Designing a minibinder against an FeS cluster biogenesis protein

The starting design is an 88-residue minibinder that lays two helices against its target, an FeS cluster biogenesis domain-containing protein from Bacillales. All structures and binding outcomes here are computational predictions, and none has been measured.

Target: MEIEITKAASEKIAEKIKSDTGYLKLKYDTEGTGCVLNGVPILWYVEAAEEEDKLIETNDRPILVETSKTVFYDKKLKIDFSESARTFQLKSPGQTINGRMNFKNMVK

Starting design: HLSPPERELIAARRFFFWAHRVLIRTYDLIMDIIREIREVERRGPSRENRRELRRLRRLLRINIRNFFDVLRAYYMAKKYYIYLLRNN

In silico complex, binder last:
Amino acid sequence: MEIEITKAASEKIAEKIKSDTGYLKLKYDTEGTGCVLNGVPILWYVEAAEEEDKLIETNDRPILVETSKTVFYDKKLKIDFSESARTFQLKSPGQTINGRMNFKNMVK
Amino acid sequence: HLSPPERELIAARRFFFWAHRVLIRTYDLIMDIIREIREVERRGPSRENRRELRRLRRLLRINIRNFFDVLRAYYMAKKYYIYLLRNN
């Protein structure tokens, strides 16, 4: 699995976290969906990795991904930030996976 | 210019094929974990190998559960797609 973080996304993440003491995480959220295939990718900033998390190197900061949830993503991913939509986006070649990806800072 | 039933059929087809791809990926991930377990077992007993086997076995249990969740969703997606084909 390869993940690129665009310059726009990197800058926006740095604005939102204030402090570089935690870990960026791509969370596959299935809460309230009723179906594992309807999960929603969310960016989290967390204090620690969970048991199934794998740390993936990127062109920017490393990112945690739940090992069991990698099956829901393509092999090549891009995390971007859209200034017009004022939101993060998760993309793969030829498609937008989540055009309005939320960010949650869980540190502090 | 697609009608609401036509859009729903296209969406159901996409979701069904997506479910199928995810099912294949979950199977492949399970097989990769099993291969890793076998490789660590071949190295023989050691504290490091026992720790790694515990980690891999926990990961295997998580992914087997995920596989069956995906399998269930796959069958539901297939049923719905076939229903729409018969009713459109």

On the binder's first helix, F15, W18 and V22 gather around the target's loop residue L37, while R25, T26 and L29 meet its helical V71. On the second, R58 and I62 face the target's E51 and E52, L59, N63 and N66 line its T67 and S68, and D69, V70 and A73 reach its V36, F72 and L37. Each round edits the running best, which begins as this design.

1. Which way does R25V shift affinity for the target? Sharply downward, the prediction says. On the first helix, R25 hydrogen-bonds to the backbone of the target's V71 and Y73, rests against V71 and forms a salt bridge with D74. Valine has neither the reach nor the polar groups for this, and no reliable bound arrangement emerges.

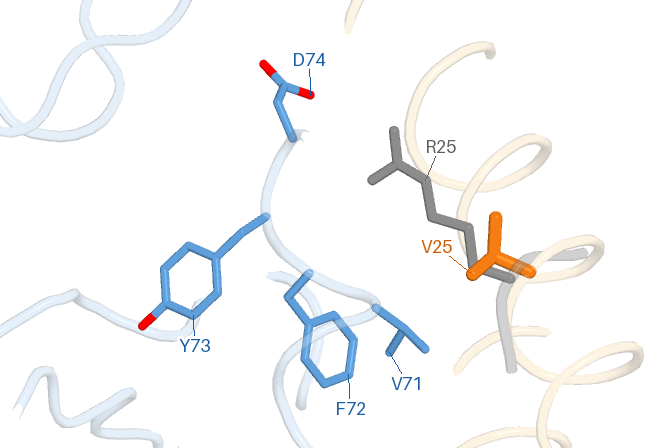
R25V beside the target's V71, F72, Y73 and D74, with the old side chain gray, the new one orange and target residues blue. Dashes in these pictures mark polar contacts in a single prediction; the text goes by what most predictions agree on, which may be fewer bonds.

2. Does R25E reduce binding? Yes, predicted binding falls steeply. Glutamate still touches the target's V71, but it cannot donate hydrogen bonds to backbone carbonyls, and its charge would oppose D74. The binder's T26 and L29 also let go of V71.

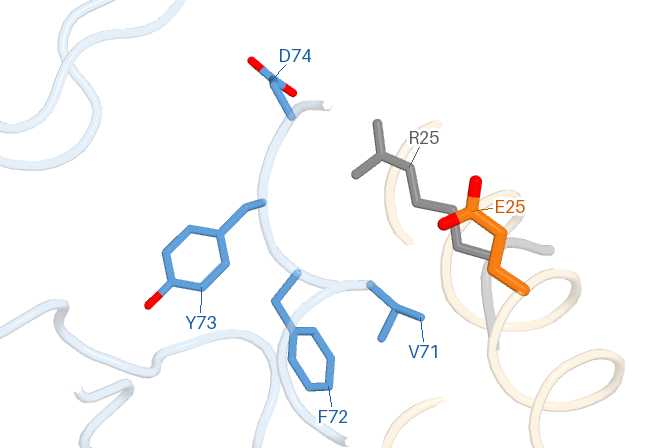
R25E with the target's V71, F72, Y73 and D74.

3. Will the target be bound less tightly after R25L? Yes, far less tightly in the model. Leucine keeps the contact with the target's V71 but loses the hydrogen bonds and salt bridge. Since it brings no opposing charge, the missing polar interactions are the likelier cause.

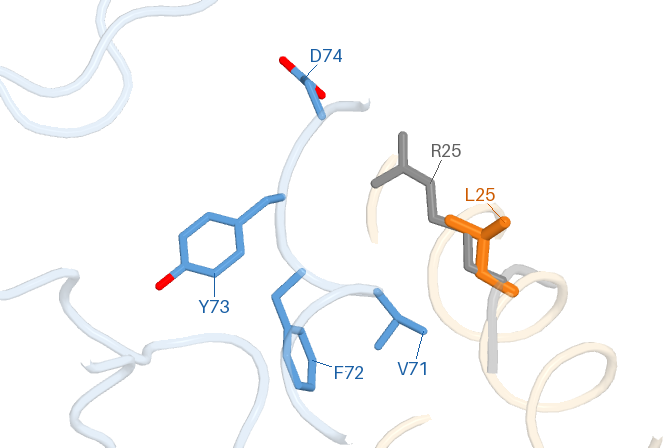
R25L with the target's V71, F72, Y73 and D74.

4. In which direction does F15M move affinity? Neither; predicted affinity is about unchanged. On the first helix, phenylalanine touches the target's L37 and N38, and methionine keeps only L37, so a flexible hydrophobic side chain seems sufficient. The binder's R25 also loses its salt bridge, hinting that this bridge is dispensable.

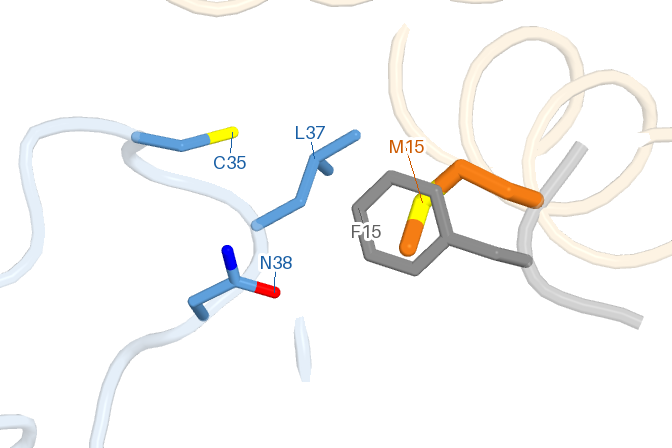
F15M near the target's C35, L37 and N38.

5. Does L29H weaken binding? No, binding is predicted to hold. This first-helix position trades a hydrophobic contact with the target's V71 for a hydrogen bond to the backbone of T67, and the gain may offset the loss.

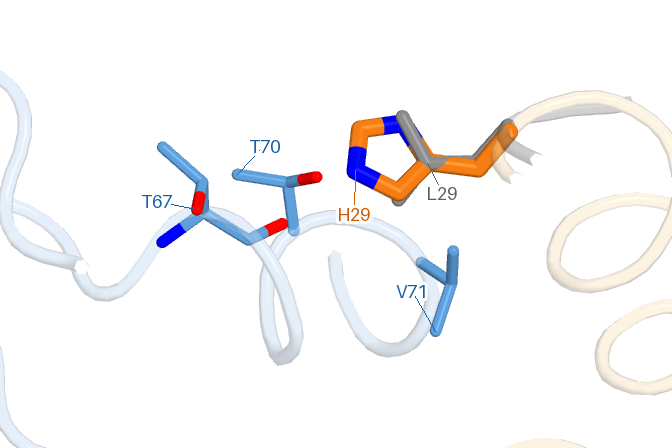
L29H near the target's T67, T70 and V71.

6. Is the target held less tightly after A73R? No, about equally tightly, by prediction. On the second helix, arginine keeps alanine's contact with the target's L37, adds C35 and hydrogen-bonds to the backbone of G34. The binder's W18 gains a bond to L37's backbone, but its N66 loses one to S68, so the changes may cancel.

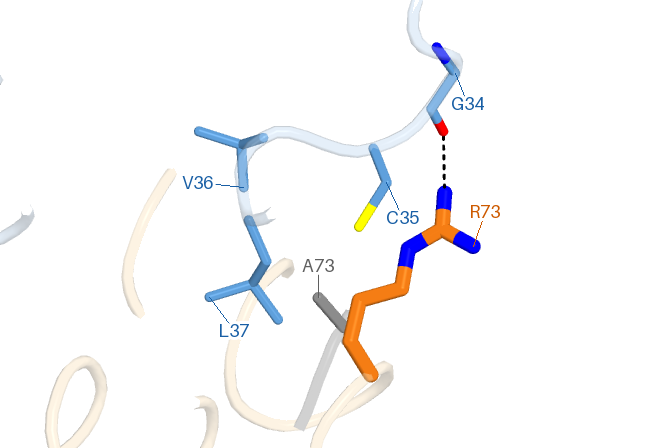
A73R along the target's G34, C35, V36 and L37.

7. Which way does L29P push affinity? Neither way; computed affinity stays about level. Proline only grazes the target's V71, where leucine sat firmly, and R25's salt bridge disappears while the binder's R55 picks up the target's E51. Proline usually strains a helix, and the contacts do not explain why it is tolerated.

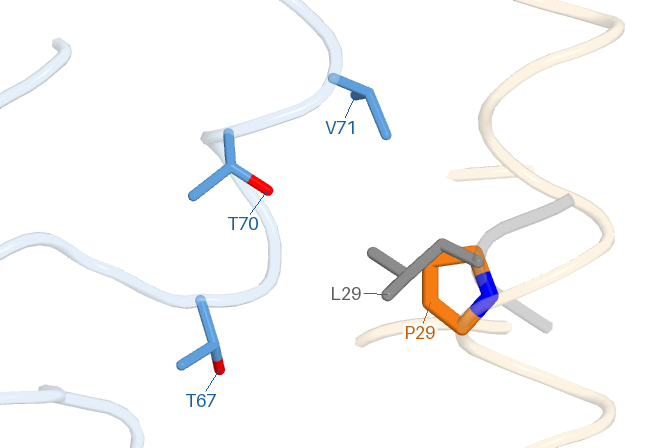
L29P near the target's T67, T70 and V71.

8. Does R25I reduce binding? Yes, the predicted loss is large. As with valine, the model finds no convincing placement for the binder. Every replacement tried here lacks arginine's long, hydrogen-donating side chain, which probably anchors the first helix to the target's backbone at V71 and Y73.

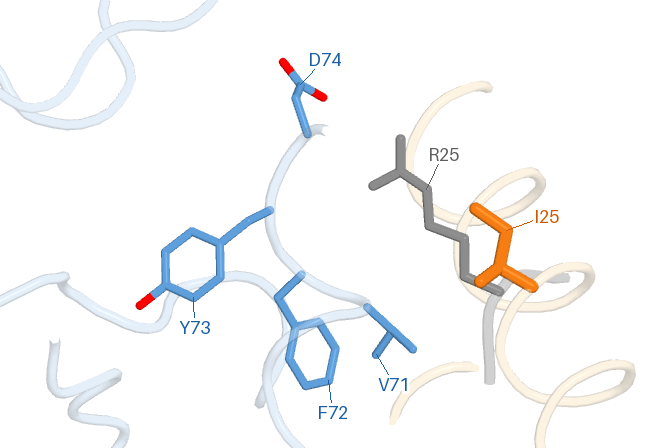
R25I with the target's V71, F72, Y73 and D74.

9. Will D69N loosen the hold on the target? No, the modelled hold is much the same. Aspartate on the second helix lies against the target's V36, and asparagine merely brushes it. Neither the charge nor this contact appears to contribute much.

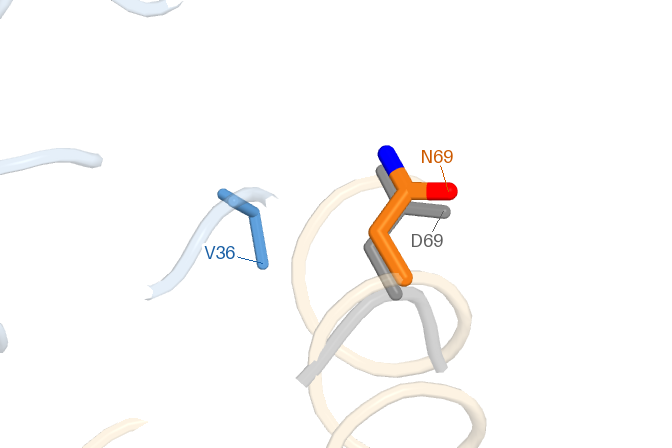
D69N beside the target's V36.

10. In which direction does N66L shift affinity? Upward; predicted affinity plainly rises. On the second helix, asparagine hydrogen-bonds to the backbone of the target's S68, whereas leucine nestles against S68 and F72. Covering that aromatic ring with a hydrophobic side chain is probably worth more than the bond, even though the binder's V70 loses touch with F72. N66L is carried forward into the running best.

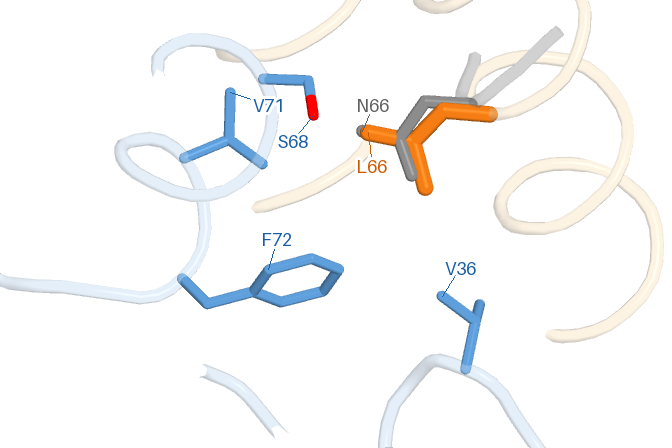
N66L among the target's V36, S68, V71 and F72.

11. Does K79A reduce binding? No, predicted binding holds. Neither lysine nor alanine at this second-helix position makes a lasting contact with the target, which likely explains the indifference.

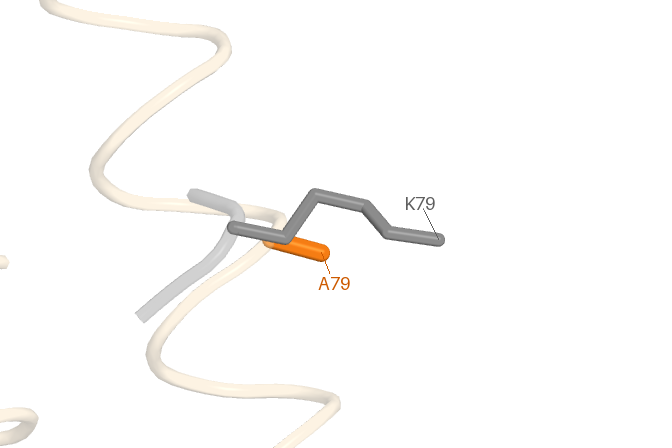
K79A, with no target residue close enough to draw.

12. Will the target be bound less tightly after F17N? No, about as tightly in the model. Although it neighbours W18 on the binder's first helix, position 17 does not steadily engage the target with either side chain.

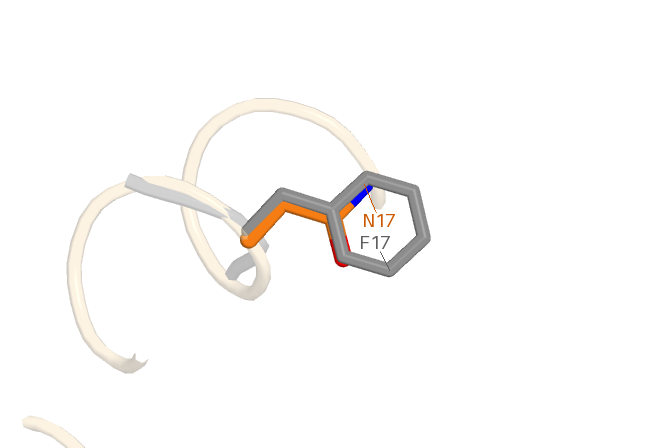
F17N, with no target residue near enough to show.

13. Which way does L29I move affinity? Neither; it is expected to stay about the same. Isoleucine preserves leucine's contact with the target's V71. The binder's V22 and T26 regain V71 and its I62 regains E52, but these extra contacts bring no clear benefit.

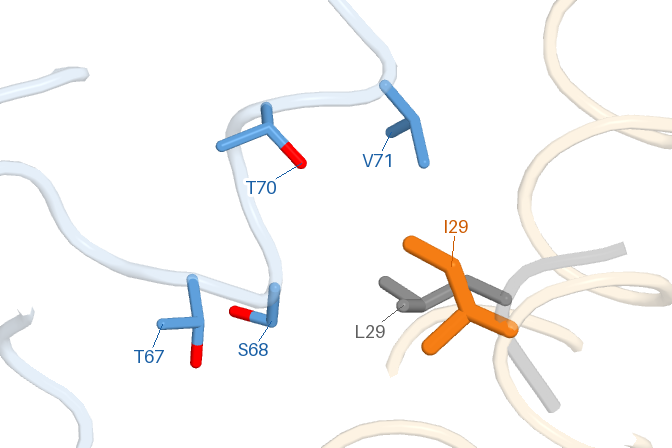
L29I near the target's T67, S68, T70 and V71.

14. Does W18R weaken binding? No, computed binding holds. In the running best, this first-helix tryptophan leans on the target's F72; arginine instead hydrogen-bonds to the backbone of L37. The binder's V70 returns to F72, perhaps compensating for the lost ring, while R25's salt bridge again drops out.

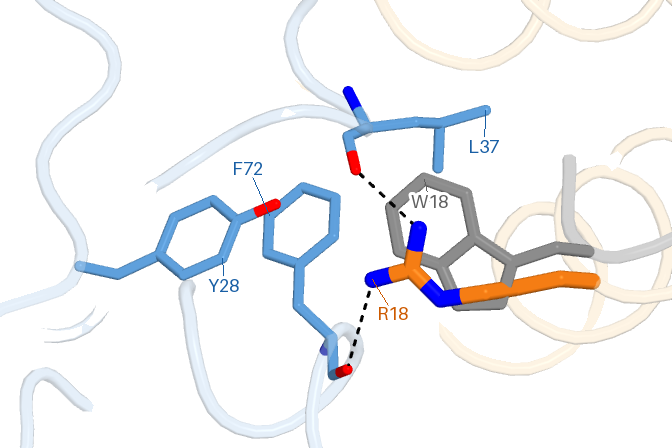
W18R among the target's Y28, L37 and F72.

15. Is the target held less tightly after N63S? No, plainly more tightly, according to the prediction. On the second helix, asparagine presses against the target's S68, while the smaller serine hardly reaches it and the binder's L29 gains contact with S68. Less bulk may let the target's helix settle closer, though the contacts only suggest this. N63S joins N66L in the running best.

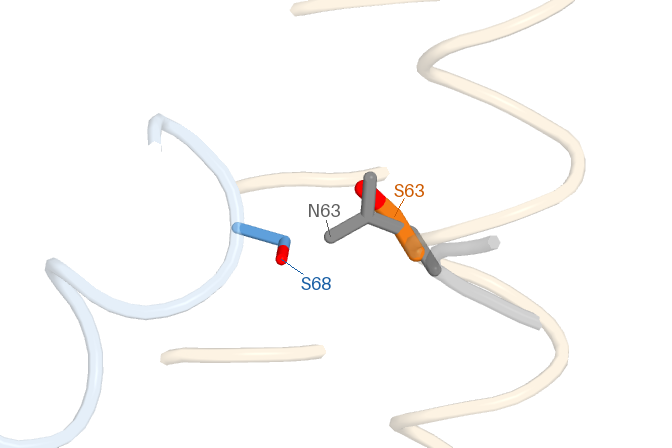
N63S beside the target's S68.

16. In which direction does L29M shift affinity? Neither; predicted affinity barely moves. Methionine touches the target's S68 and V71 just as leucine does, consistent with a position that accepts varied side chains. The running best keeps leucine.

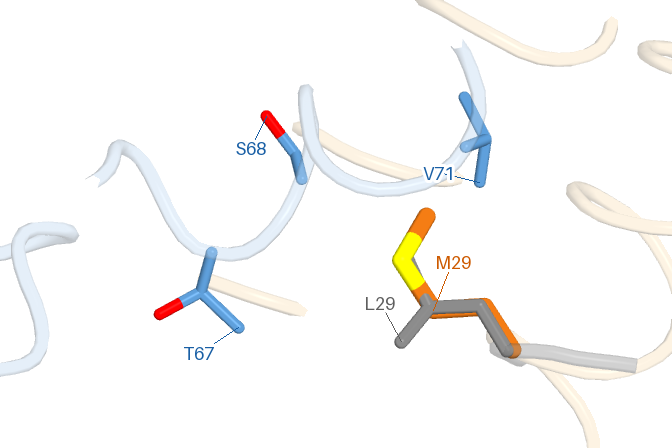
L29M near the target's T67, S68 and V71.

The best design overall is N63S/N66L, with a confidently modelled interface and far stronger predicted binding than the start.

Final design: HLSPPERELIAARRFFFWAHRVLIRTYDLIMDIIREIREVERRGPSRENRRELRRLRRLLRISIRLFFDVLRAYYMAKKYYIYLLRNN

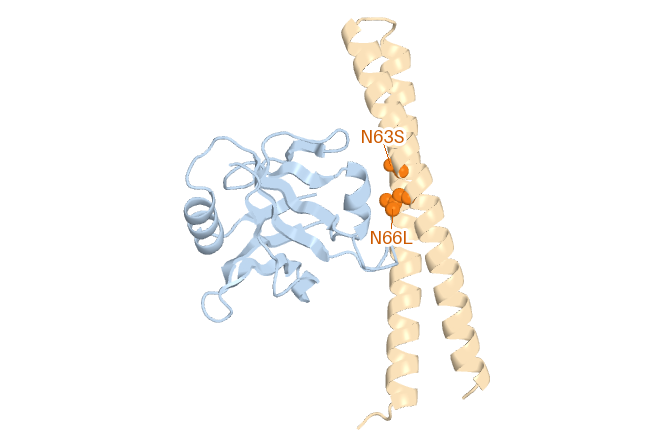
The whole final complex, with the target pale blue, the binder pale orange and the side chains that differ from the start as orange spheres.

So what does this target want from a binder? Above all, the predictions favor arginine at binder position 25, bonded to the backbone of the target's V71 and Y73. Those bonds seem to matter more than the salt bridge with D74, which comes and goes at little cost. They also favor hydrophobic leucine at 66, against the target's S68 and F72, and small serine at 63, beside S68.

Around these, the binder's F15, W18, V22 and A73 cover the target's L37 and F72, and its R58, L59 and I62 meet E51, T67 and E52. Of this group, 15, 18 and 73 each tolerate the one substitution tried, and the others are untested. Position 29 is permissive, and the edits at 17, 69 and 79 make little difference. The change to avoid, on these predictions, is replacing R25 with an aliphatic or acidic side chain.